Scientist: A phenylalanine on one helix of the target, a YCII-related domain-containing protein, sits ringed by side chains of this nanobody.

The target sequence is: MDAAEKCLFNRLMMQHTMIVSFDQPIPDSDLDAYLKDVENLMTGSGHVRTFSARRHIRVAGDDHAPVFVATAVVQLGLADLAALNAAFAMPETFELIGRWQARHPYKVVWVNHEPLG

The starting binder is: QVQLQESGGGLVQAGGSLRLSCAASGSIFFINLIGWYRQAPGKEREFVAAIGSDGSSKYRDSVKGRFTISRDNAKNTVYLQMNSLKPEDTAVYYCAALNSEDGSLQIYWGQGTQVTVSS

The two are predicted to dock like this:
């Protein structure tokens, strides 16, 4: 992380963390495409400082999960709530999310929090 | 819960016009993004148009110049004016909403209204 990136990161006031759970298993290539589309949209928006996404790592215990096992985690780093609002107010966000939800229904649990670590 | 109610669908001759309405109600803080998808039998649901609370809009290329999306924020209602209708516009039209204050990647869908364009 160079000095400019560190300075921008130090101005980060919040993170928005989303736990994404597809209703049915989807092909790995579709999950890759979904996460890449979300990354391109959010990082190209001008409203999101940082983007991270990771897939669930399957373990034997998944078969015994009492509620459900999610598909992926997506985390946005943002300056403030106004930045979050702006990122999700773009018509491009509506198009992307609607297209993917129509193709592969999914649910999201989210939390807005102070930066981790 | 967000509830979306579409109206204004029907049967129309090619070249004709229809105006769709979508009223949003329920547990809504702000609907910053609302718009339309459509689905023809045997096909995937496809994006048509969306409008933000600031009036910014996006259209599917095949409907640009023929369809106009607009909104009345005081009524939480969005309109789709569909002119120069073609048989390929025949579909169930679904209103959909994304609440930007949720920060979610999840769309809320309406029940749909049928549009049929006869040649």
């Amino acid at each position: 992380m160079d000095a400019a990136e560190k300075c921008l990161f130090n101005r980060l006031m919040m993170q928005h963390t989303m736990i994404v759970s597809f209703d049915q298993p989807i092909p790995d290539s579709d999950l890759d495409a979904y996460l890449k589309d979300v990354e391109n949209l959010m990082t190209g928006s001008g409203h999101v400082r940082t983007f991270s996404a990771r897939r669930h790592i399957r373990v034997a215990g998944d078969d015994h999960a009492p509620v459900f096992v999610a598909t992926a985690v997506v985390q946005l780093g943002l300056a403030d709530l106004a930045a979050l609002n702006a990122a999700f107010a773009m018509p491009e966000t509506f198009e992307l999310i609607g297209r993917w939800q129509a193709r592969h229904p999914y649910k999201v649990v989210w939390v807005n929090h102070e930066p981790l670590g | 819960q967000v509830q979306l109610q579409e109206s204004g669908g029907g049967l129309v001759q090619a070249g004709g016009s229809l105006r769709l309405s979508c009223a949003a109600s329920g547990s809504i803080f702000f609907i910053n993004l609302i718009g339309w998808y459509r689905q023809a039998p045997g096909k995937e649901r496809e994006f048509v148009a969306a409008i933000g609370s600031d009036g910014s809009s996006k259209y599917r290329d095949s409907v640009k110049g023929r369809f106009t999306i607009s909104r009345d924020n005081a009524k939480n209602t969005v309109y789709l004016q569909m002119n120069s209708l073609k048989p390929e516009d025949t579909a169930v039209y679904y209103c959909a909403a994304l609440n930007s204050e949720d920060g979610s990647l999840q769309i809320y869908w309406g029940q749909g209204t049928q549009v049929t364009v006869s040649s």

Colleague: That is target F94, numbering each chain sequentially rather than by an antibody scheme. Around it are binder L33 in CDR1, A50 in CDR2, framework Y37 and F47, and A96, L98 and I107 in CDR3. All structures and binding effects here are computed, not measured. Each variant is compared with its parent, the best design so far.

Scientist: Binder S56, in CDR2, rests against target P91. How does S56K change binding?

Colleague: It leaves predicted binding about as is, so the parent stays. The lysine only grazes P91, which suggests that close contact from this position matters little.

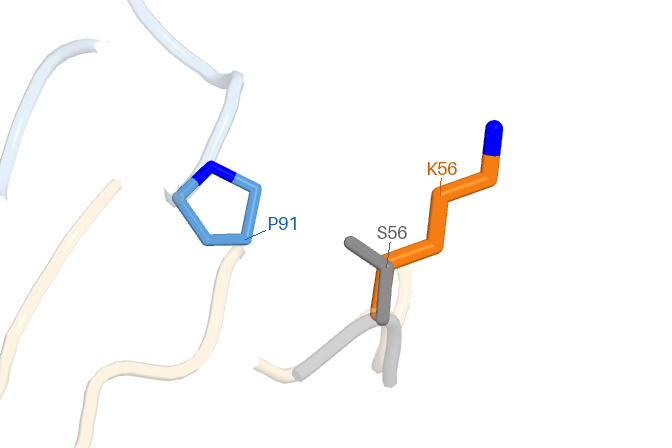
S56K beside target P91, with the old side chain gray, the new one orange and target residues blue. These views use one predicted model apiece and draw its polar contacts as dashes; only those that persist from model to model count as bonds in the text.

Scientist: Binder L98 touches target T93, F94 and I97. Would L98Y be a stronger or a weaker candidate?

Colleague: Neither; it seems equivalent in the prediction, and leucine stays. Tyrosine keeps those contacts and reaches target F88, while binder L105 loses a backbone hydrogen bond to target Q101. The gain and loss may cancel.

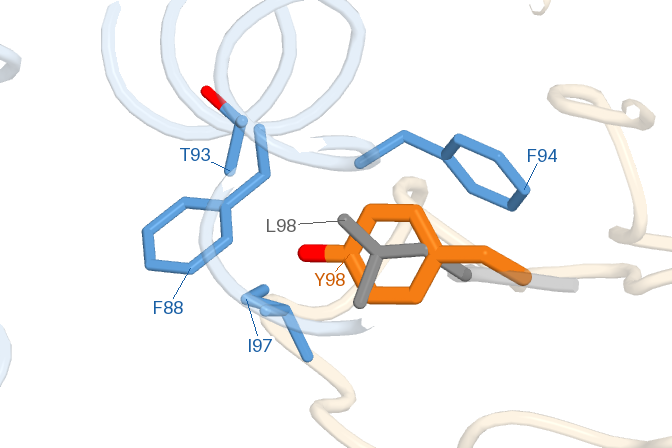
L98Y with target F88, T93, F94 and I97.

Scientist: Binder G52, in CDR2, just brushes target A89 and P91. Does G52F improve or worsen binding?

Colleague: It is predicted to worsen it, and is dropped. The ring meets P91, and binder Q106 gains a hydrogen bond to the backbone of target V108. But binder L33 loses target M90 and P91, and binder Y37 loses its bond to the backbone of target E95. The bulk probably displaces its neighbors.

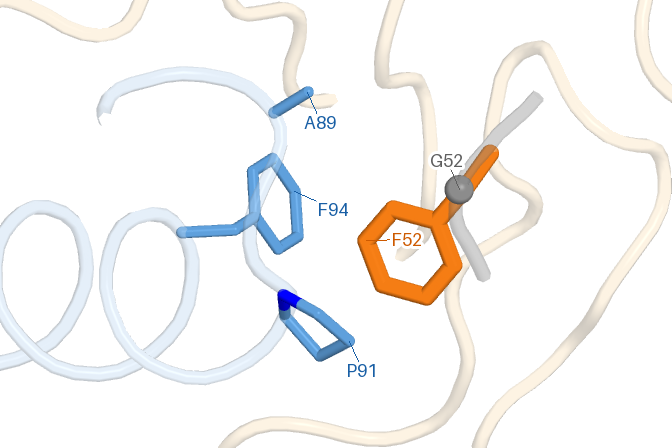
G52F with target A89, P91 and F94.

Scientist: In CDR3, binder S100 lies against target F88 and A89. Does S100A make a better or a worse binder?

Colleague: Neither; modelled binding stays comparable, and the edit is not kept. Alanine touches target N85 and F88, so the hydroxyl seems dispensable in this parent.

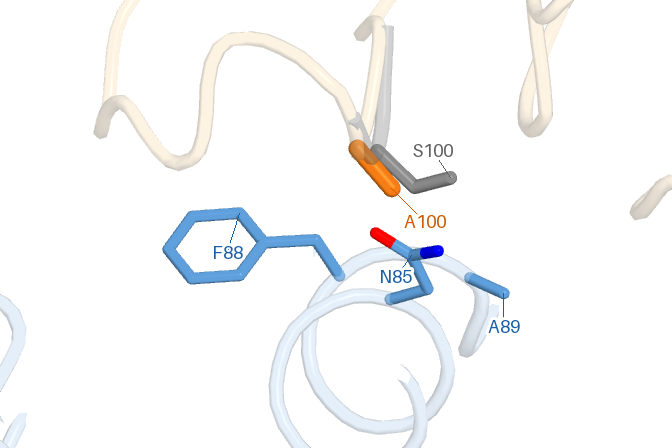
S100A with target N85, F88 and A89.

Scientist: Binder G103, also in CDR3, makes a backbone hydrogen bond to target H16. Is G103T better, worse or the same as the parent?

Colleague: About the same, by prediction, so glycine remains. Threonine trades that bond for contact with target L84 and F88, and binder I107 picks up target Q101. It may be an even exchange.

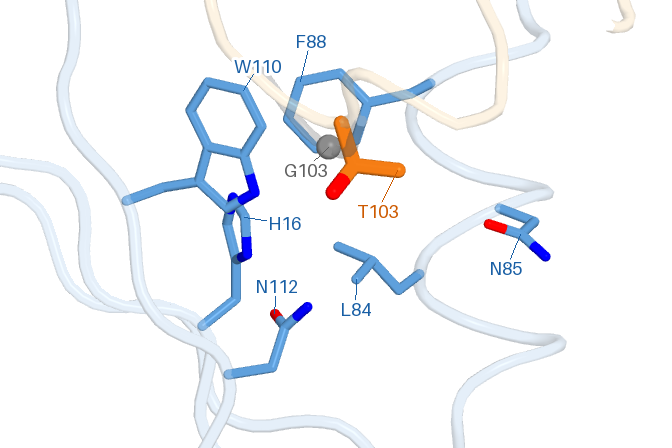
G103T with target H16, L84, N85, F88, W110 and N112.

Scientist: I'm thinking about S57E in CDR2, where the serine hardly reaches target P91. Worth it?

Colleague: Not for binding; no real change is expected, and the parent stands. Glutamate is just as peripheral, so its charge probably finds no partner. Binder Y37 gains a hydrogen bond to the backbone of target F94, without evident benefit.

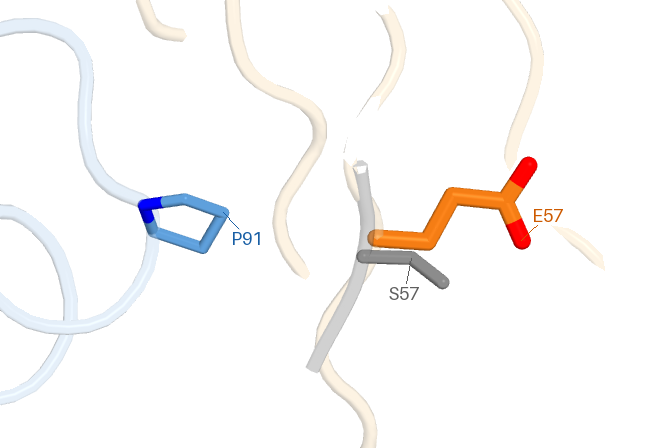
S57E with target P91.

Scientist: Binder G35, in CDR1, makes only glancing contact with target F94. What does G35M do to binding?

Colleague: It erodes predicted binding severely and is discarded. The variant has no reliable docked arrangement, so there are no contacts to read. My inference is that glycine, lacking a side chain, leaves room for F94.

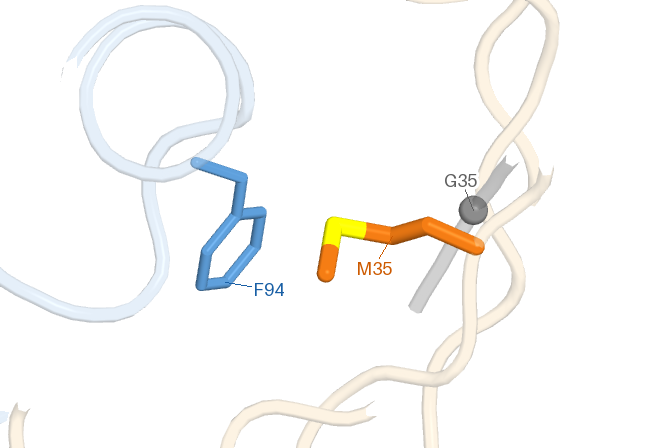
G35M with target F94.

Scientist: Would G35E, at that same glycine near target F94, be a stronger or a weaker candidate?

Colleague: Far weaker, the prediction says, and again the complex is uncertain. Glutamate may crowd the ring while burying a charge among nonpolar groups. Glycine stays.

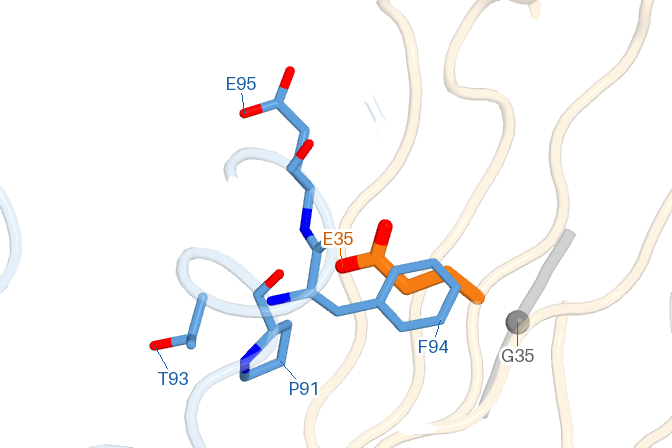
G35E, laid onto the earlier design's pose, with target P91, T93, F94 and E95.

Scientist: Back to binder S100, against target F88 and A89. Does S100D improve binding or worsen it?

Colleague: Neither; it computes as neutral and is left behind. Aspartate holds no consistent target contact, and binder I107 swaps target G98 for Q101. As with alanine, this side chain appears to contribute little.

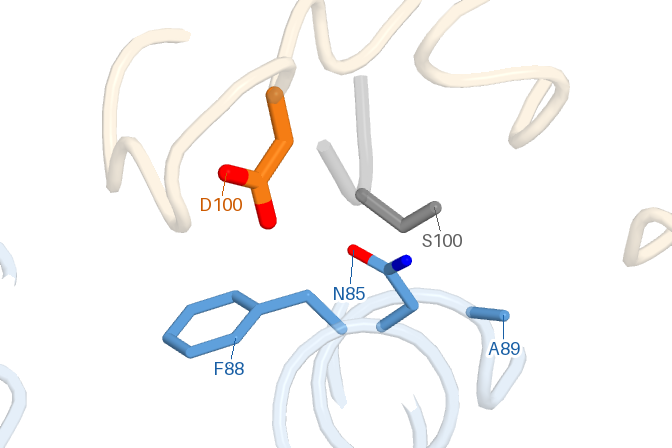
S100D with target N85, F88 and A89.

Scientist: G103I replaces the glycine whose backbone bonds to target H16. Is that a better or a worse binder?

Colleague: A comparable one in the model, so the parent is unchanged. Isoleucine leans on target W110 instead, while binder L105 loses its bond to target Q101 and binder I107 loses target G98. The new nonpolar contact may offset those losses.

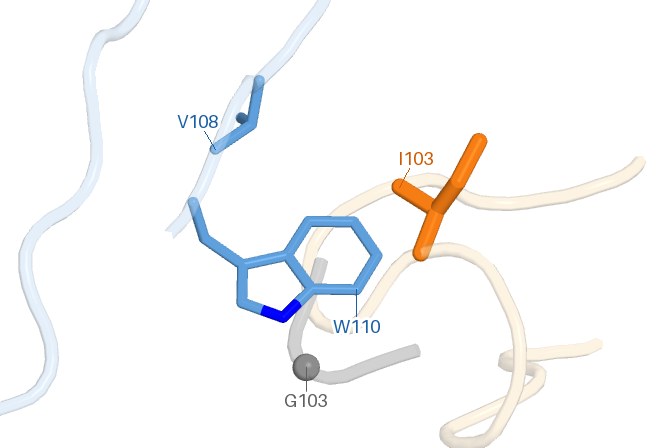
G103I, with the old binder laid onto the new pose, beside target V108 and W110.

Scientist: Binder A97, in CDR3, scarcely meets target F94. Is A97D better, worse or the same?

Colleague: Predicted to be much the same, and not adopted. Aspartate stays at the fringe of F94, perhaps pointing away from the interface. Binder L105 loses target I97 and its bond to target Q101, apparently at little cost.

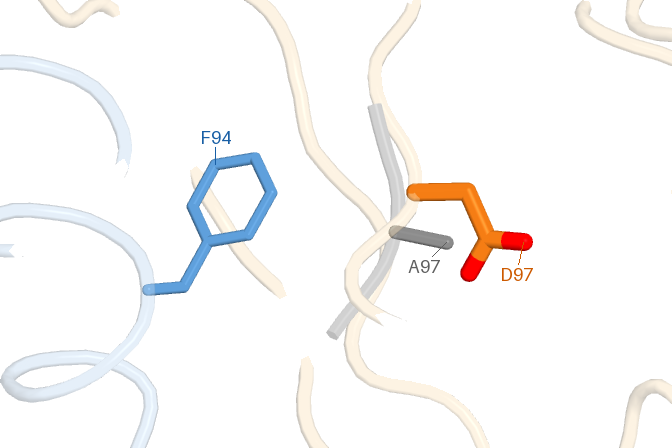
A97D with target F94.

Scientist: What about G35I, at the glycine that skims target F94? Worth it?

Colleague: No; binding is predicted to fall steeply, with no trustworthy placement on the target. Flexible, charged and branched replacements all fare badly, which points to lack of space as the shared problem. The parent keeps glycine.

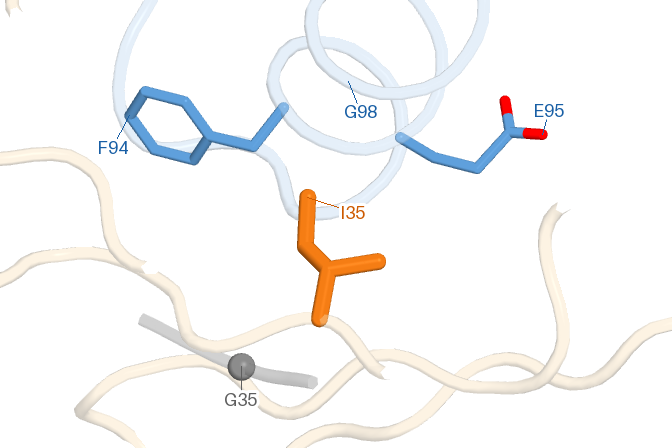
G35I with target F94, E95 and G98.

Scientist: Binder I107 sits against target F94, I97 and G98. How does I107F change binding?

Colleague: It boosts predicted binding greatly, and this variant becomes the parent. Phenylalanine keeps those contacts and adds target Q101. Binder D102 gains hydrogen bonds to target N85 and N112, although binder L105 loses its bond to Q101. The broad ring plausibly covers the helix better, particularly over the small G98, and may help seat the rest of CDR3.

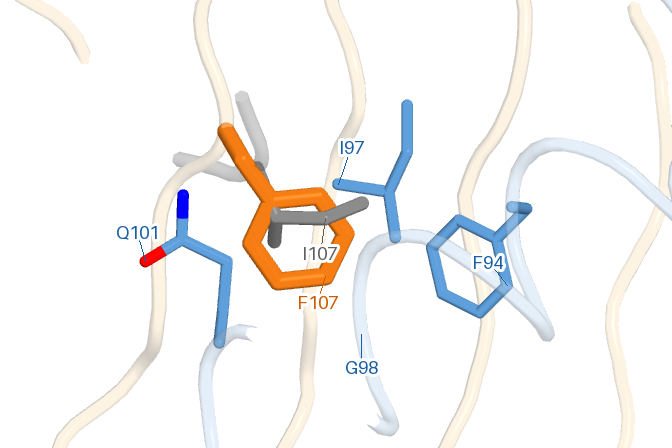
I107F with target F94, I97, G98 and Q101.

Scientist: Binder F107 now spans target F94, I97, G98 and Q101. Would F107E be stronger or weaker?

Colleague: Much weaker, as computed, so F107 stays. No dependable complex emerges. A carboxylate is probably a poor substitute for a ring on this largely nonpolar patch.

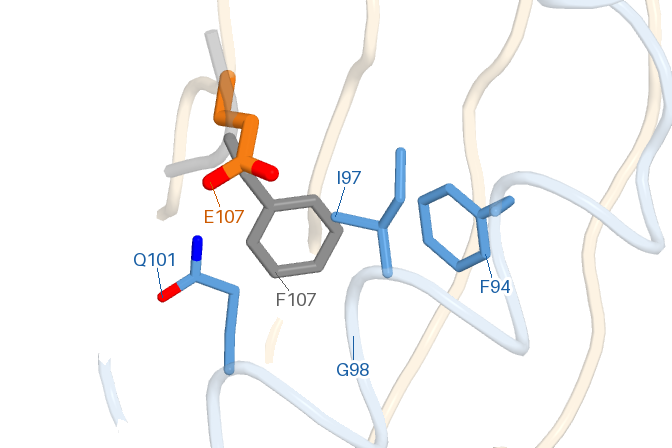
F107E with target F94, I97, G98 and Q101.

Scientist: Binder I34, in CDR1, has only marginal contact with target F94. Does I34R improve or worsen binding?

Colleague: It improves it in the prediction, and R34 joins F107 in the parent. Arginine is equally marginal to F94. Binder L98 gains target T93 and binder L105 gains target V108, while binder L33 loses target M90 and P91. The effect may be indirect; the contacts don't clearly explain it.

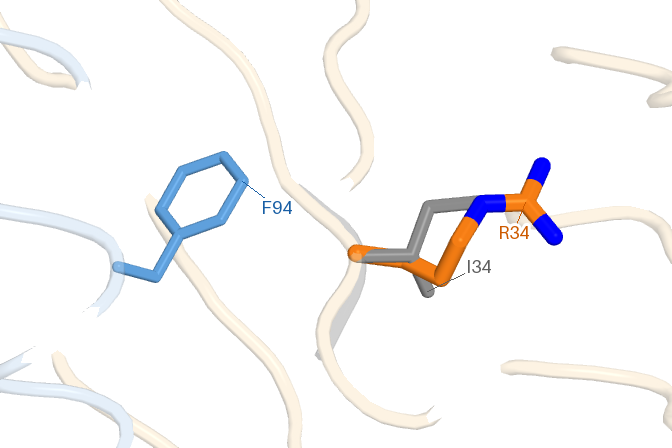
I34R with target F94.

Scientist: In this parent, binder G103 makes its backbone hydrogen bond to target W110. Does G103N give a better or a worse binder?

Colleague: A far worse one, by prediction, and it is rejected. Asparagine touches target L84, but the W110 bond goes. Binder D102 loses target L81 and its backbone bond to target N85, and binder L98 loses target T93. Since the earlier parent tolerates threonine and isoleucine here, the loop's present arrangement may depend more on glycine.

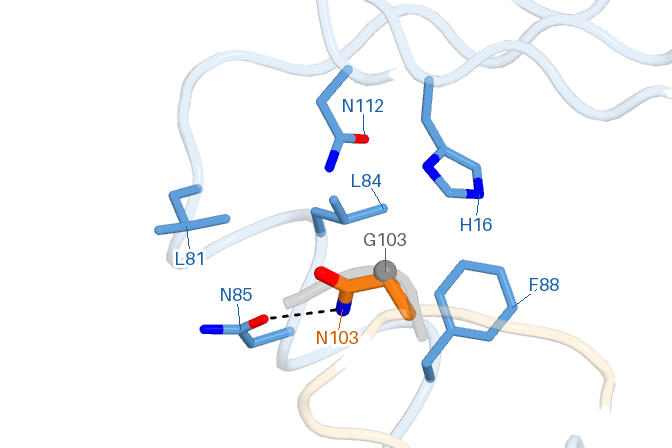
G103N with target H16, L81, L84, N85, F88 and N112.

Scientist: Binder L33 contacts target A89 and F94. Is L33N better, worse or the same as the parent?

Colleague: Worse in the model, so leucine stays. Asparagine keeps both contacts and adds a hydrogen bond to the A89 backbone. However, binder L98 loses target T93, and binder G103 loses its bond to target W110. A polar amide probably suits the edge of F94 less well than leucine does.

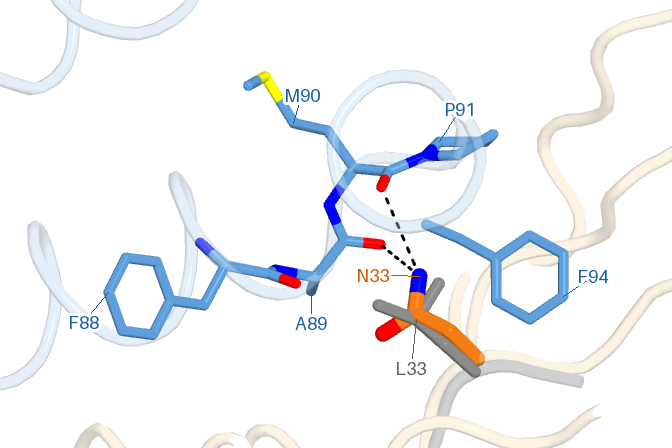
L33N with target F88, A89, M90, P91 and F94.

Scientist: I'm considering G103D, at the glycine bonded to target W110. Worth it?

Colleague: Probably not; binding is predicted to fall, and glycine is retained. Aspartate only brushes W110. Binder S100 loses its hold on target F88 and binder D102 loses target L81, though binder L33 regains target M90 and P91. Again, a side chain here seems to unsettle this parent's loop.

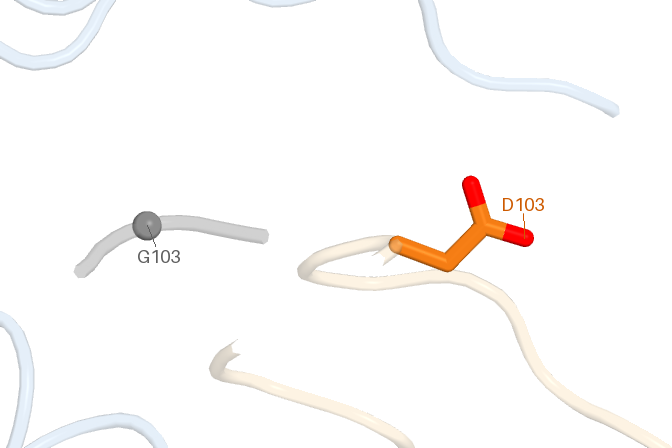
G103D, with the old binder laid onto the new pose and no target residue near enough to draw.

Scientist: Which design comes out best overall?

Colleague: The one carrying I107F and I34R, which is predicted to bind far better than the start and has a confidently modelled interface.

Its sequence is: QVQLQESGGGLVQAGGSLRLSCAASGSIFFINLRGWYRQAPGKEREFVAAIGSDGSSKYRDSVKGRFTISRDNAKNTVYLQMNSLKPEDTAVYYCAALNSEDGSLQFYWGQGTQVTVSS

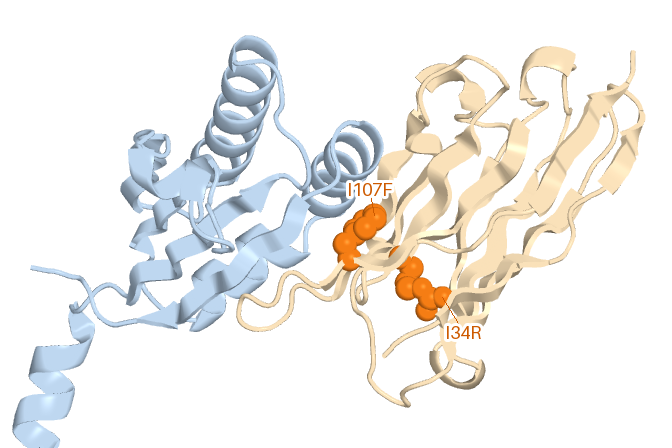
The whole final complex, with the target pale blue, the binder pale orange and the side chains changed by I34R and I107F as orange spheres.

Scientist: So what does this target want from a binder?

Colleague: The predictions favor a nonpolar enclosure for target F94, built from binder L33, Y37, F47, A50, A96, L98 and F107. In the binder, they prefer phenylalanine to isoleucine at 107, leucine to asparagine at 33, and glycine at 35, apparently to leave space. Position 98 accepts leucine or tyrosine in the starting design. Arginine is favored at 34, for reasons that remain unclear.

Beside that core, CDR3 holds a neighboring patch. Binder L105 lies against target M18, F88, V108 and W110, while binder D102 and G103 hydrogen-bond to target N85, N112 and W110. The framework adds a modelled salt bridge from binder E44 to target R103, though no edit tests it.

The predictions argue against bulk at binder 35 or 52, glutamate at 107, and asparagine or aspartate at 103 once F107 and R34 are present. The edits at binder 56, 57, 97 and 100 make little computed difference. A new contact alone is no sign of a predicted gain, because it has to be weighed against what the rest of the interface gives up.